Residue replacements in a 63-residue minibinder against a hemerythrin-like domain-containing protein

The target is a hemerythrin-like domain-containing protein from Bacteroidota.

Target sequence: MNRAANLLQAEHEIIINAVGLISEAGVFIGKDCSRYEKTVKELIYFYRNYADKYHHYKEEIVLFPEMGKKNELLDNGVIKEMFEHHEDFRNMLSVAEQLLEKSDYEGCGKQLRMYAEAILDHIAVENDELFQMLETVFDNEEINRIYFRFEDIDRDLGVDEKHRMEENINRLILETTSIRQ

Starting minibinder, the first working design: MTPKEARLHELIGLSAERRYETRVADAAKRAAAGEVETGLRLAREALEQYILDIRPLIKAILQ

The two are predicted to dock like this:
Amino acid sequence: MNRAANLLQAEHEIIINAVGLISEAGVFIGKDCSRYEKTVKELIYFYRNYADKYHHYKEEIVLFPEMGKKNELLDNGVIKEMFEHHEDFRNMLSVAEQLLEKSDYEGCGKQLRMYAEAILDHIAVENDELFQMLETVFDNEEINRIYFRFEDIDRDLGVDEKHRMEENINRLILETTSIRQ
Amino acid sequence: MTPKEARLHELIGLSAERRYETRVADAAKRAAAGEVETGLRLAREALEQYILDIRPLIKAILQ
Repeated sequence: MNRAANLLQAEHEIIINAVGLISEAGVFIGKDCSRYEKTVKELIYFYRNYADKYHHYKEEIVLFPEMGKKNELLDNGVIKEMFEHHEDFRNMLSVAEQLLEKSDYEGCGKQLRMYAEAILDHIAVENDELFQMLETVFDNEEINRIYFRFEDIDRDLGVDEKHRMEENINRLILETTSIRQ
Repeated sequence: MTPKEARLHELIGLSAERRYETRVADAAKRAAAGEVETGLRLAREALEQYILDIRPLIKAILQ
């Protein structure tokens, strides 16, 4: 796999690991509202600020436009669908947050499970289909330019903040798993 | 058509087929859960997108 795909796939692994926390936090519904609220607020923060602000932003600003320029069939097909998924994710997180703010924990849990299914399917399409096309669409020089544009975006947003979010979500997963005994 | 273009069209076709199958499965799941009108709409949208994905590939093969 080329360096541009490798960077995005590494982020996918972190996002996938955080999905498990949705189901694990669900055990607190009706048992520990304070823990549920804390865990879900941190999880929504992670998805908005790591998955959307860094990862999806790089895809939407760099990868998808460059692929669409190479082939109209991509632009009208799978890439269009990926943009639609990203917008759906933004909406799903907003609904989950509103439900949490109203203390509708059962509704919030249902919304987050829908989000989990959607984002895992989306990542599978990207990993197994879209990223498999990159070497057919781009030569090595183009791949390197895309990779460096990803690095520029991470630098502009803050590499230290990106790493702190990765560390924080890993810590939250471990804490939640330990309590669940 | 170049070998790279042919390979890309093959990958596009495989992707279109797999995404269509996933969307139809989701539509069926929604219908089974009692959301019949939503399930039918999702199935129609899945088919429409599949046709849009595939028709240009068929034209490229036939030229």

All structures and outcomes here are computed; no affinity has been measured, so every statement about binding is a prediction.

Trial 1. The replacement is L11→I, in helix 1 of the binder, where L11 packs against the target's M133. It comes out far behind in the prediction, and the working design is unchanged. I11 still packs against M133, but binder R19 no longer packs on target V125, and binder Q49 loses its hydrogen bonds to target K80 and the backbone of target N76. Isoleucine is as greasy as leucine but branches closer to the backbone, so shape rather than polarity may be the problem.

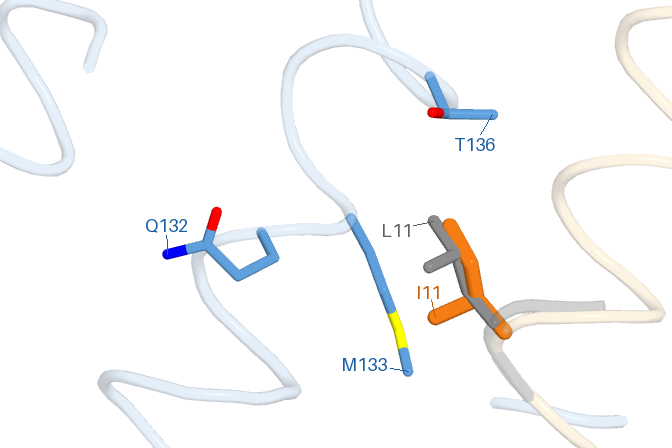
Close-up of L11→I, with the old side chain in gray, the new one in orange and target residues Q132, M133 and T136 in blue. Each close-up shows one of several predicted models, with close polar atoms joined by dashes; the description keeps to bonds found in a majority of the models.

Trial 2. One turn earlier in helix 1, the replacement is L8→I. L8 packs on N71, M133 and V137 of the target. The predicted effect is strongly negative, so L8 stays. I8 keeps N71 and V137 but not M133, and Q49 again loses its hydrogen bonds. New contacts elsewhere, including a salt bridge from binder R19 to target E129, do not make up for this in the prediction. The missing M133 contact is a plausible cause.

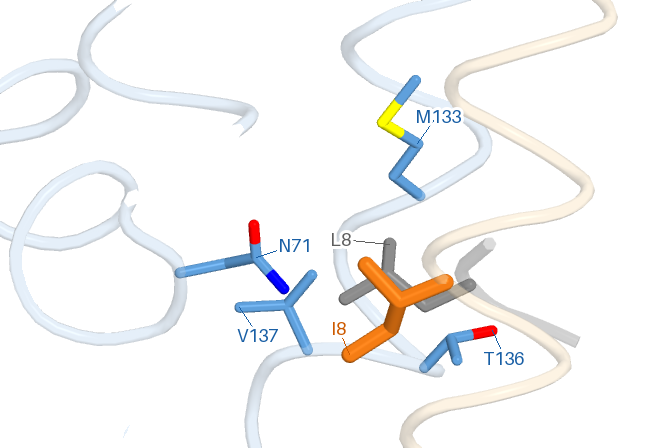
Close-up of L8→I beside target residues N71, M133, T136 and V137.

Trial 3. The replacement is K4→G, near the start of helix 1. K4 makes only light contact with the target's E135, T136 and F138. The change is predicted to be deleterious, and the working design stands. G4 retains a faint touch on T136 alone. Glycine has no side chain to reach the target and also removes a positive charge near acidic E135, which probably accounts for the result.

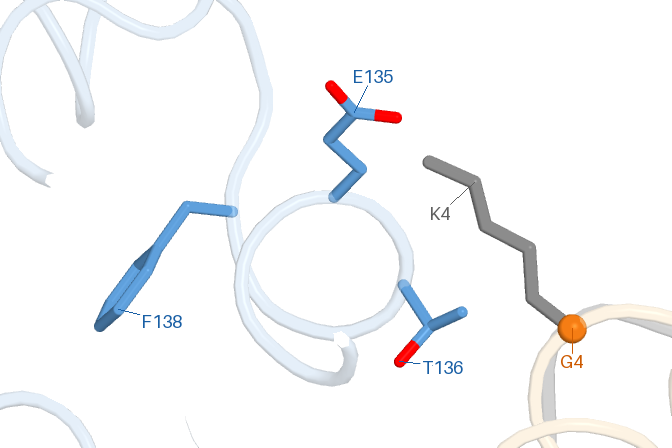
Close-up of K4→G beside target residues E135, T136 and F138.

Trial 4. Two replacements are made together, K4→I + L8→E. In the working design K4 lightly touches target E135, T136 and F138, while L8 packs on target N71, M133 and V137. The pair is a much poorer predicted binder and is not carried forward. I4 now packs on T136, and E8 hydrogen-bonds to N71 but leaves M133 and V137. A charged side chain is a poor match for those two hydrophobic residues, though the trial cannot divide the blame between its two changes.

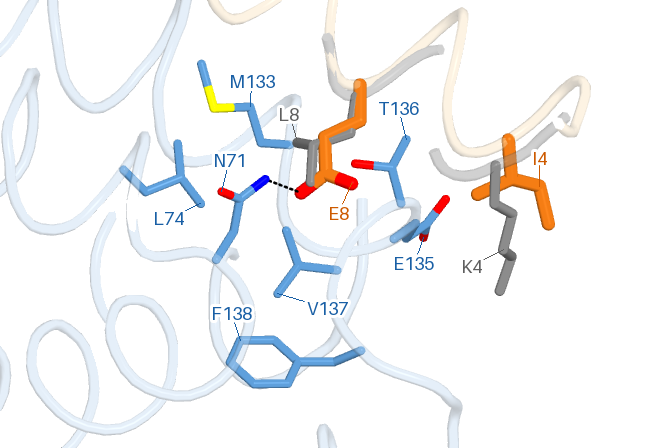
Close-up of K4→I + L8→E beside target residues N71, L74, M133, E135, T136, V137 and F138.

Trial 5. The replacements are R18→I + K29→R, both in helix 1. R18 packs on the target's E129, and K29 forms a salt bridge with the target's E117. Together they are predicted to impair binding, and neither is kept. I18 still packs on E129 but cannot pair with its charge, and R29 makes no lasting contact with the target. The likely reason is weaker charge complementarity, with the share of each position unresolved.

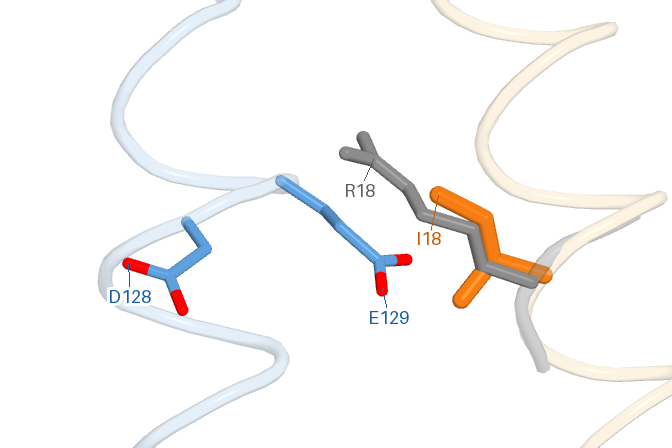
Close-up of R18→I beside target residues D128 and E129.

Trial 6. The replacements are D26→E + A60→Q, the first in helix 1 and the second in helix 2. Neither D26 nor A60 has a steady contact with the target. The pair comes out ahead in the prediction and becomes the working design. E26 still touches nothing on the target, whereas Q60 hydrogen-bonds to target N71 and packs on target L73. Binder R18 also gains a salt bridge to target E81 and packing on V125, while some contacts of S15 and R19 are lost. Q60's longer, polar side chain offers a plausible reason, but the two changes were not tested apart.

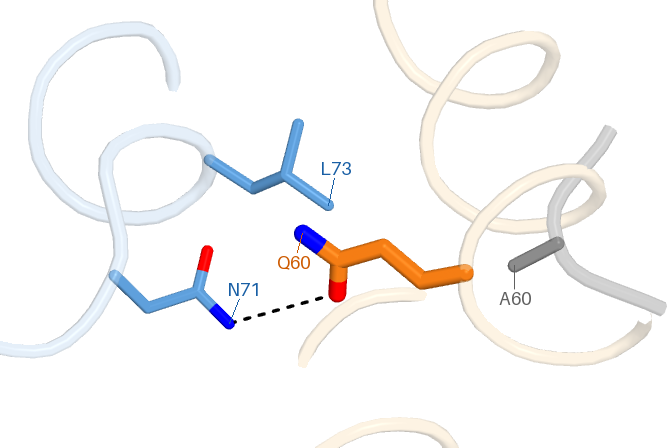
Close-up of A60→Q beside target residues N71 and L73.

Trial 7. The replacements are R18→N + D53→H. R18 now forms salt bridges with the target's E81 and E129 and packs on V125 and E129; D53, in helix 2, only grazes target N76. The predicted effect is negative and large, so both originals remain. N18 keeps a hydrogen bond and packing at E129 but loses E81 and V125. H53 gains a hydrogen bond to the backbone of N76 and packs on G77. Asparagine is shorter than arginine and uncharged, which may outweigh the gains at position 53.

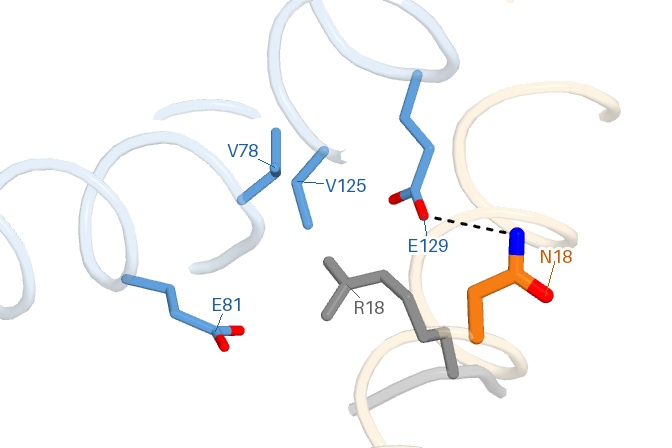
Close-up of R18→N beside target residues V78, E81, V125 and E129.

Trial 8. The replacement is E10→Q, in helix 1, at a position with no steady target contact. It is a poorer predicted binder than the working design, which is retained. Q10 does not touch the target either. Contacts shift elsewhere: binder R18 loses its salt bridge to target E81 while binder R23 gains one. These mixed changes do not clearly explain the result.

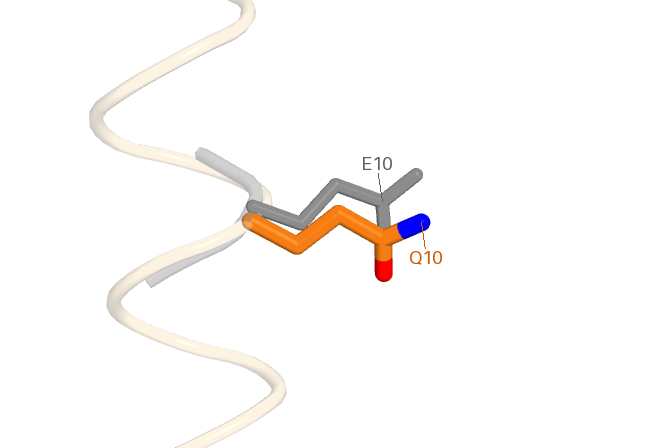
Close-up of E10→Q, with no target residue close enough to be drawn.

Trial 9. The replacement is R7→N. R7 sits in helix 1 and packs on the target's T136. In the prediction this falls far behind, and R7 is kept. N7 hydrogen-bonds to T136 in place of the packing, while binder R18 loses its salt bridge to target E81 and its packing on V125. Asparagine's shorter, neutral side chain probably serves less well here, even with a hydrogen bond.

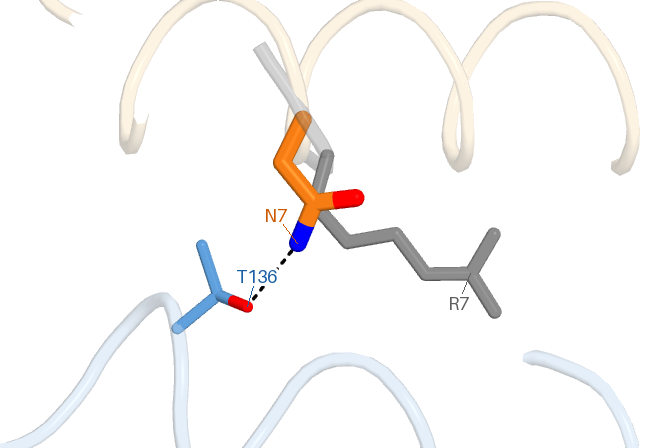
Close-up of R7→N beside target residue T136.

Trial 10. The replacement is P56→N, in helix 2, where P56 packs on the target's L73. It is predicted to be beneficial and is carried forward into the working design. N56 touches L73 only lightly, so direct contacts do not explain the gain. Proline fits poorly within a helix because its backbone cannot supply the usual hydrogen bond; a more comfortable binder helix is therefore a possible reason.

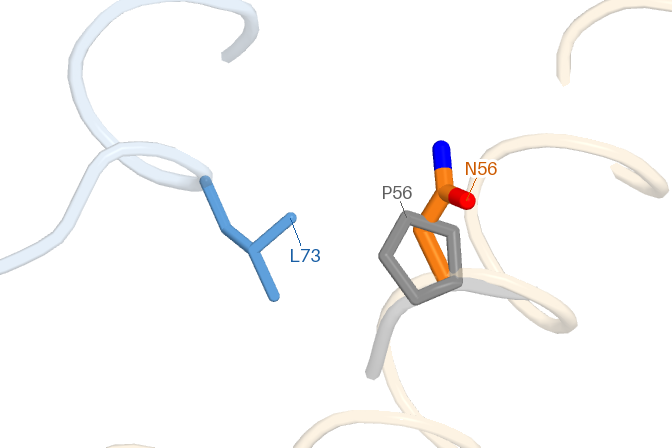
Close-up of P56→N beside target residue L73.

Trial 11. The replacements are L8→E + L11→F. L8 now packs on target N71, L74, M133 and V137, and L11 on target Q132 and M133. The combination is predicted to impair binding, and both leucines stay. E8 hydrogen-bonds to N71 and packs on it but gives up the other three residues; F11 keeps M133 without Q132. Placing a charge among hydrophobic residues is a likely contributor, although the effect of F11 alone remains unknown.

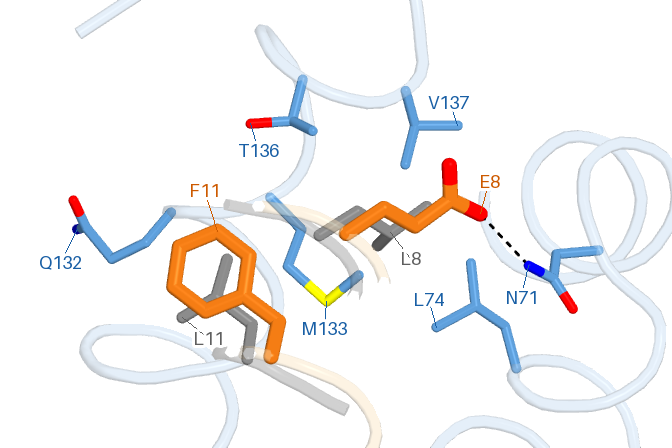
Close-up of L8→E + L11→F beside target residues N71, L74, Q132, M133, T136 and V137.

Trial 12. The replacement is L8→V, at the position where L8 packs on the target's N71, L74, M133 and V137. The prediction places it behind the working design, which does not change. V8 packs on T136 and V137 only. Valine is hydrophobic but smaller than leucine, and its shorter reach probably costs the other contacts.

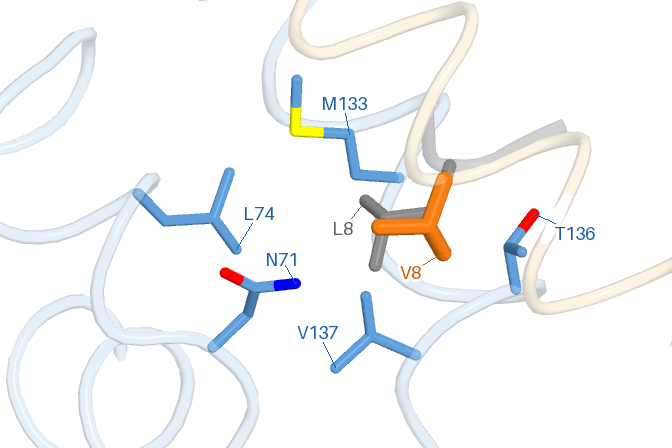
Close-up of L8→V beside target residues N71, L74, M133, T136 and V137.

Trial 13. The replacements are R7→K + L8→I. R7 packs on target T136, and L8 on target N71, L74, M133 and V137. The pair is predicted to be neutral, and the working design is left as it was. K7 still packs on T136, and I8 packs on M133, T136 and V137. Lysine preserves the long, positively charged character of arginine, and I8 here holds M133, which may be why little changes.

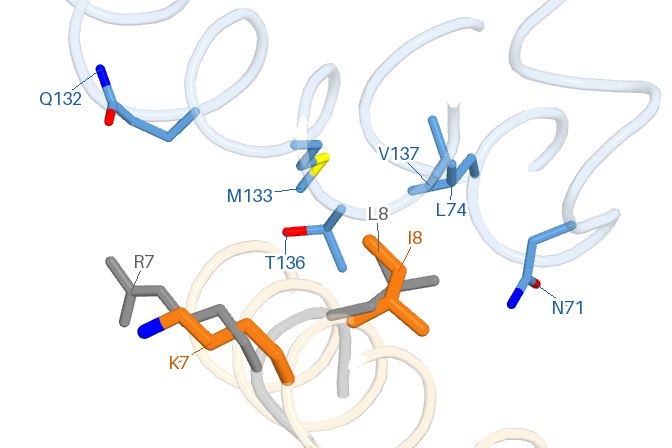
Close-up of R7→K + L8→I beside target residues N71, L74, Q132, M133, T136 and V137.

Trial 14. The replacements are R7→S + L8→N, at the same two positions with the same starting contacts. This is a far poorer predicted binder, and neither change is adopted. S7 scarcely reaches T136, and N8 hydrogen-bonds to T136 but no longer packs on the hydrophobic residues. Smaller, polar side chains probably fill this surface badly, though the two effects cannot be separated.

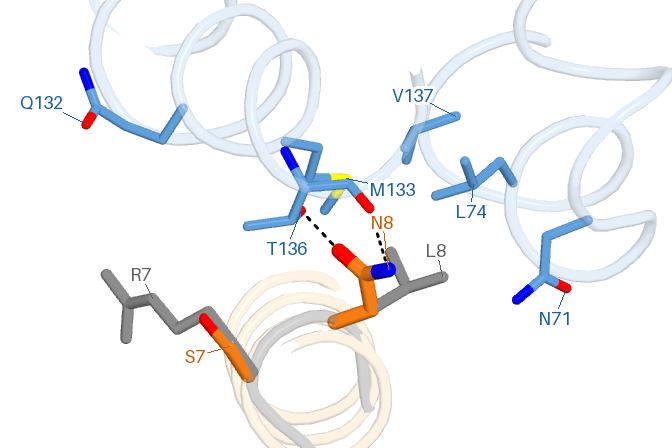
Close-up of R7→S + L8→N beside target residues N71, L74, Q132, M133, T136 and V137.

Trial 15. The replacement is R18→F. R18 forms salt bridges with the target's E81 and E129 and packs on V125 and E129. It is predicted to be strongly deleterious, so R18 remains. F18 still packs on V125 and E129 but can form no salt bridge. Binder R19 gains one to E81, while K4, L8 and L11 each lose a contact. Phenylalanine's lack of charge beside two acidic residues is the likely reason.

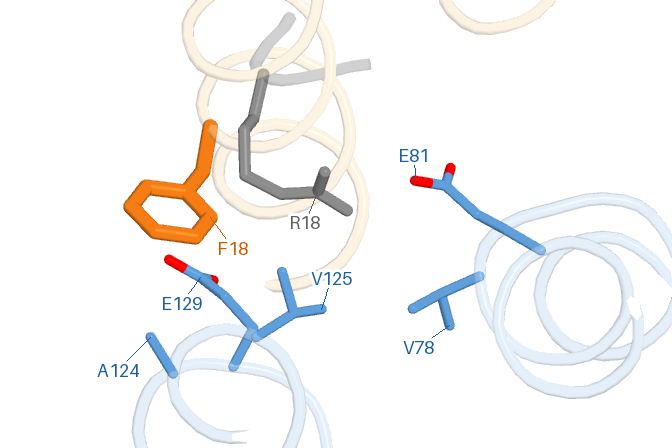
Close-up of R18→F beside target residues V78, E81, A124, V125 and E129.

The best design overall is the one reached in trial 10, carrying D26→E, A60→Q and P56→N; it is predicted to be a far better binder than the starting design.

Best design: MTPKEARLHELIGLSAERRYETRVAEAAKRAAAGEVETGLRLAREALEQYILDIRNLIKQILQ

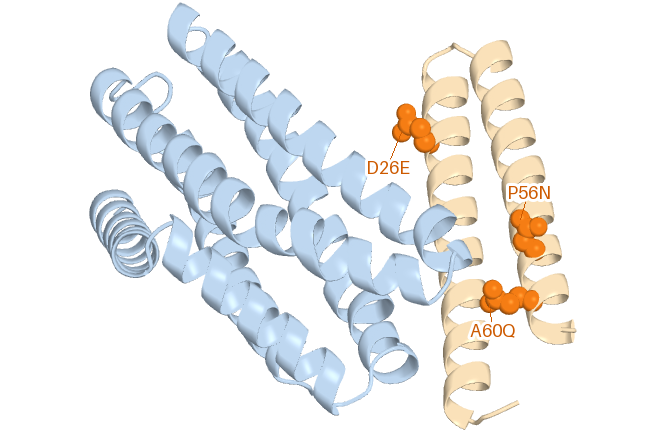
The whole complex, with the target in pale blue, the binder in pale orange and the side chains that differ from the starting design as orange spheres.

What this target wants, as far as the predictions favor it, is a first helix that is greasy in the middle of its contact surface and positively charged to either side. Position 8 should be hydrophobic and long enough to reach target M133: leucine is the safest choice, valine falls short, and isoleucine is poor alone but neutral alongside K7. Glutamate and asparagine appear only in losing pairs. Position 11 also favors leucine; isoleucine fails there, and phenylalanine was seen only beside E8.

Position 18 calls for arginine facing target E81 and E129. Asparagine, isoleucine and phenylalanine all fare worse, though only phenylalanine was tested alone. Position 7 appears to need a long, positive side chain near target T136, and position 4 favors lysine over glycine. In helix 2, glutamine at 60 is promising for its contacts with target N71 and L73, but its gain is shared with E26. Asparagine is favored over proline at 56.

The main things to avoid are acidic or short polar side chains against M133 and V137, and uncharged ones opposite E81 and E129. Position 10 adds a caution: a residue that never touches the target can still matter to the prediction.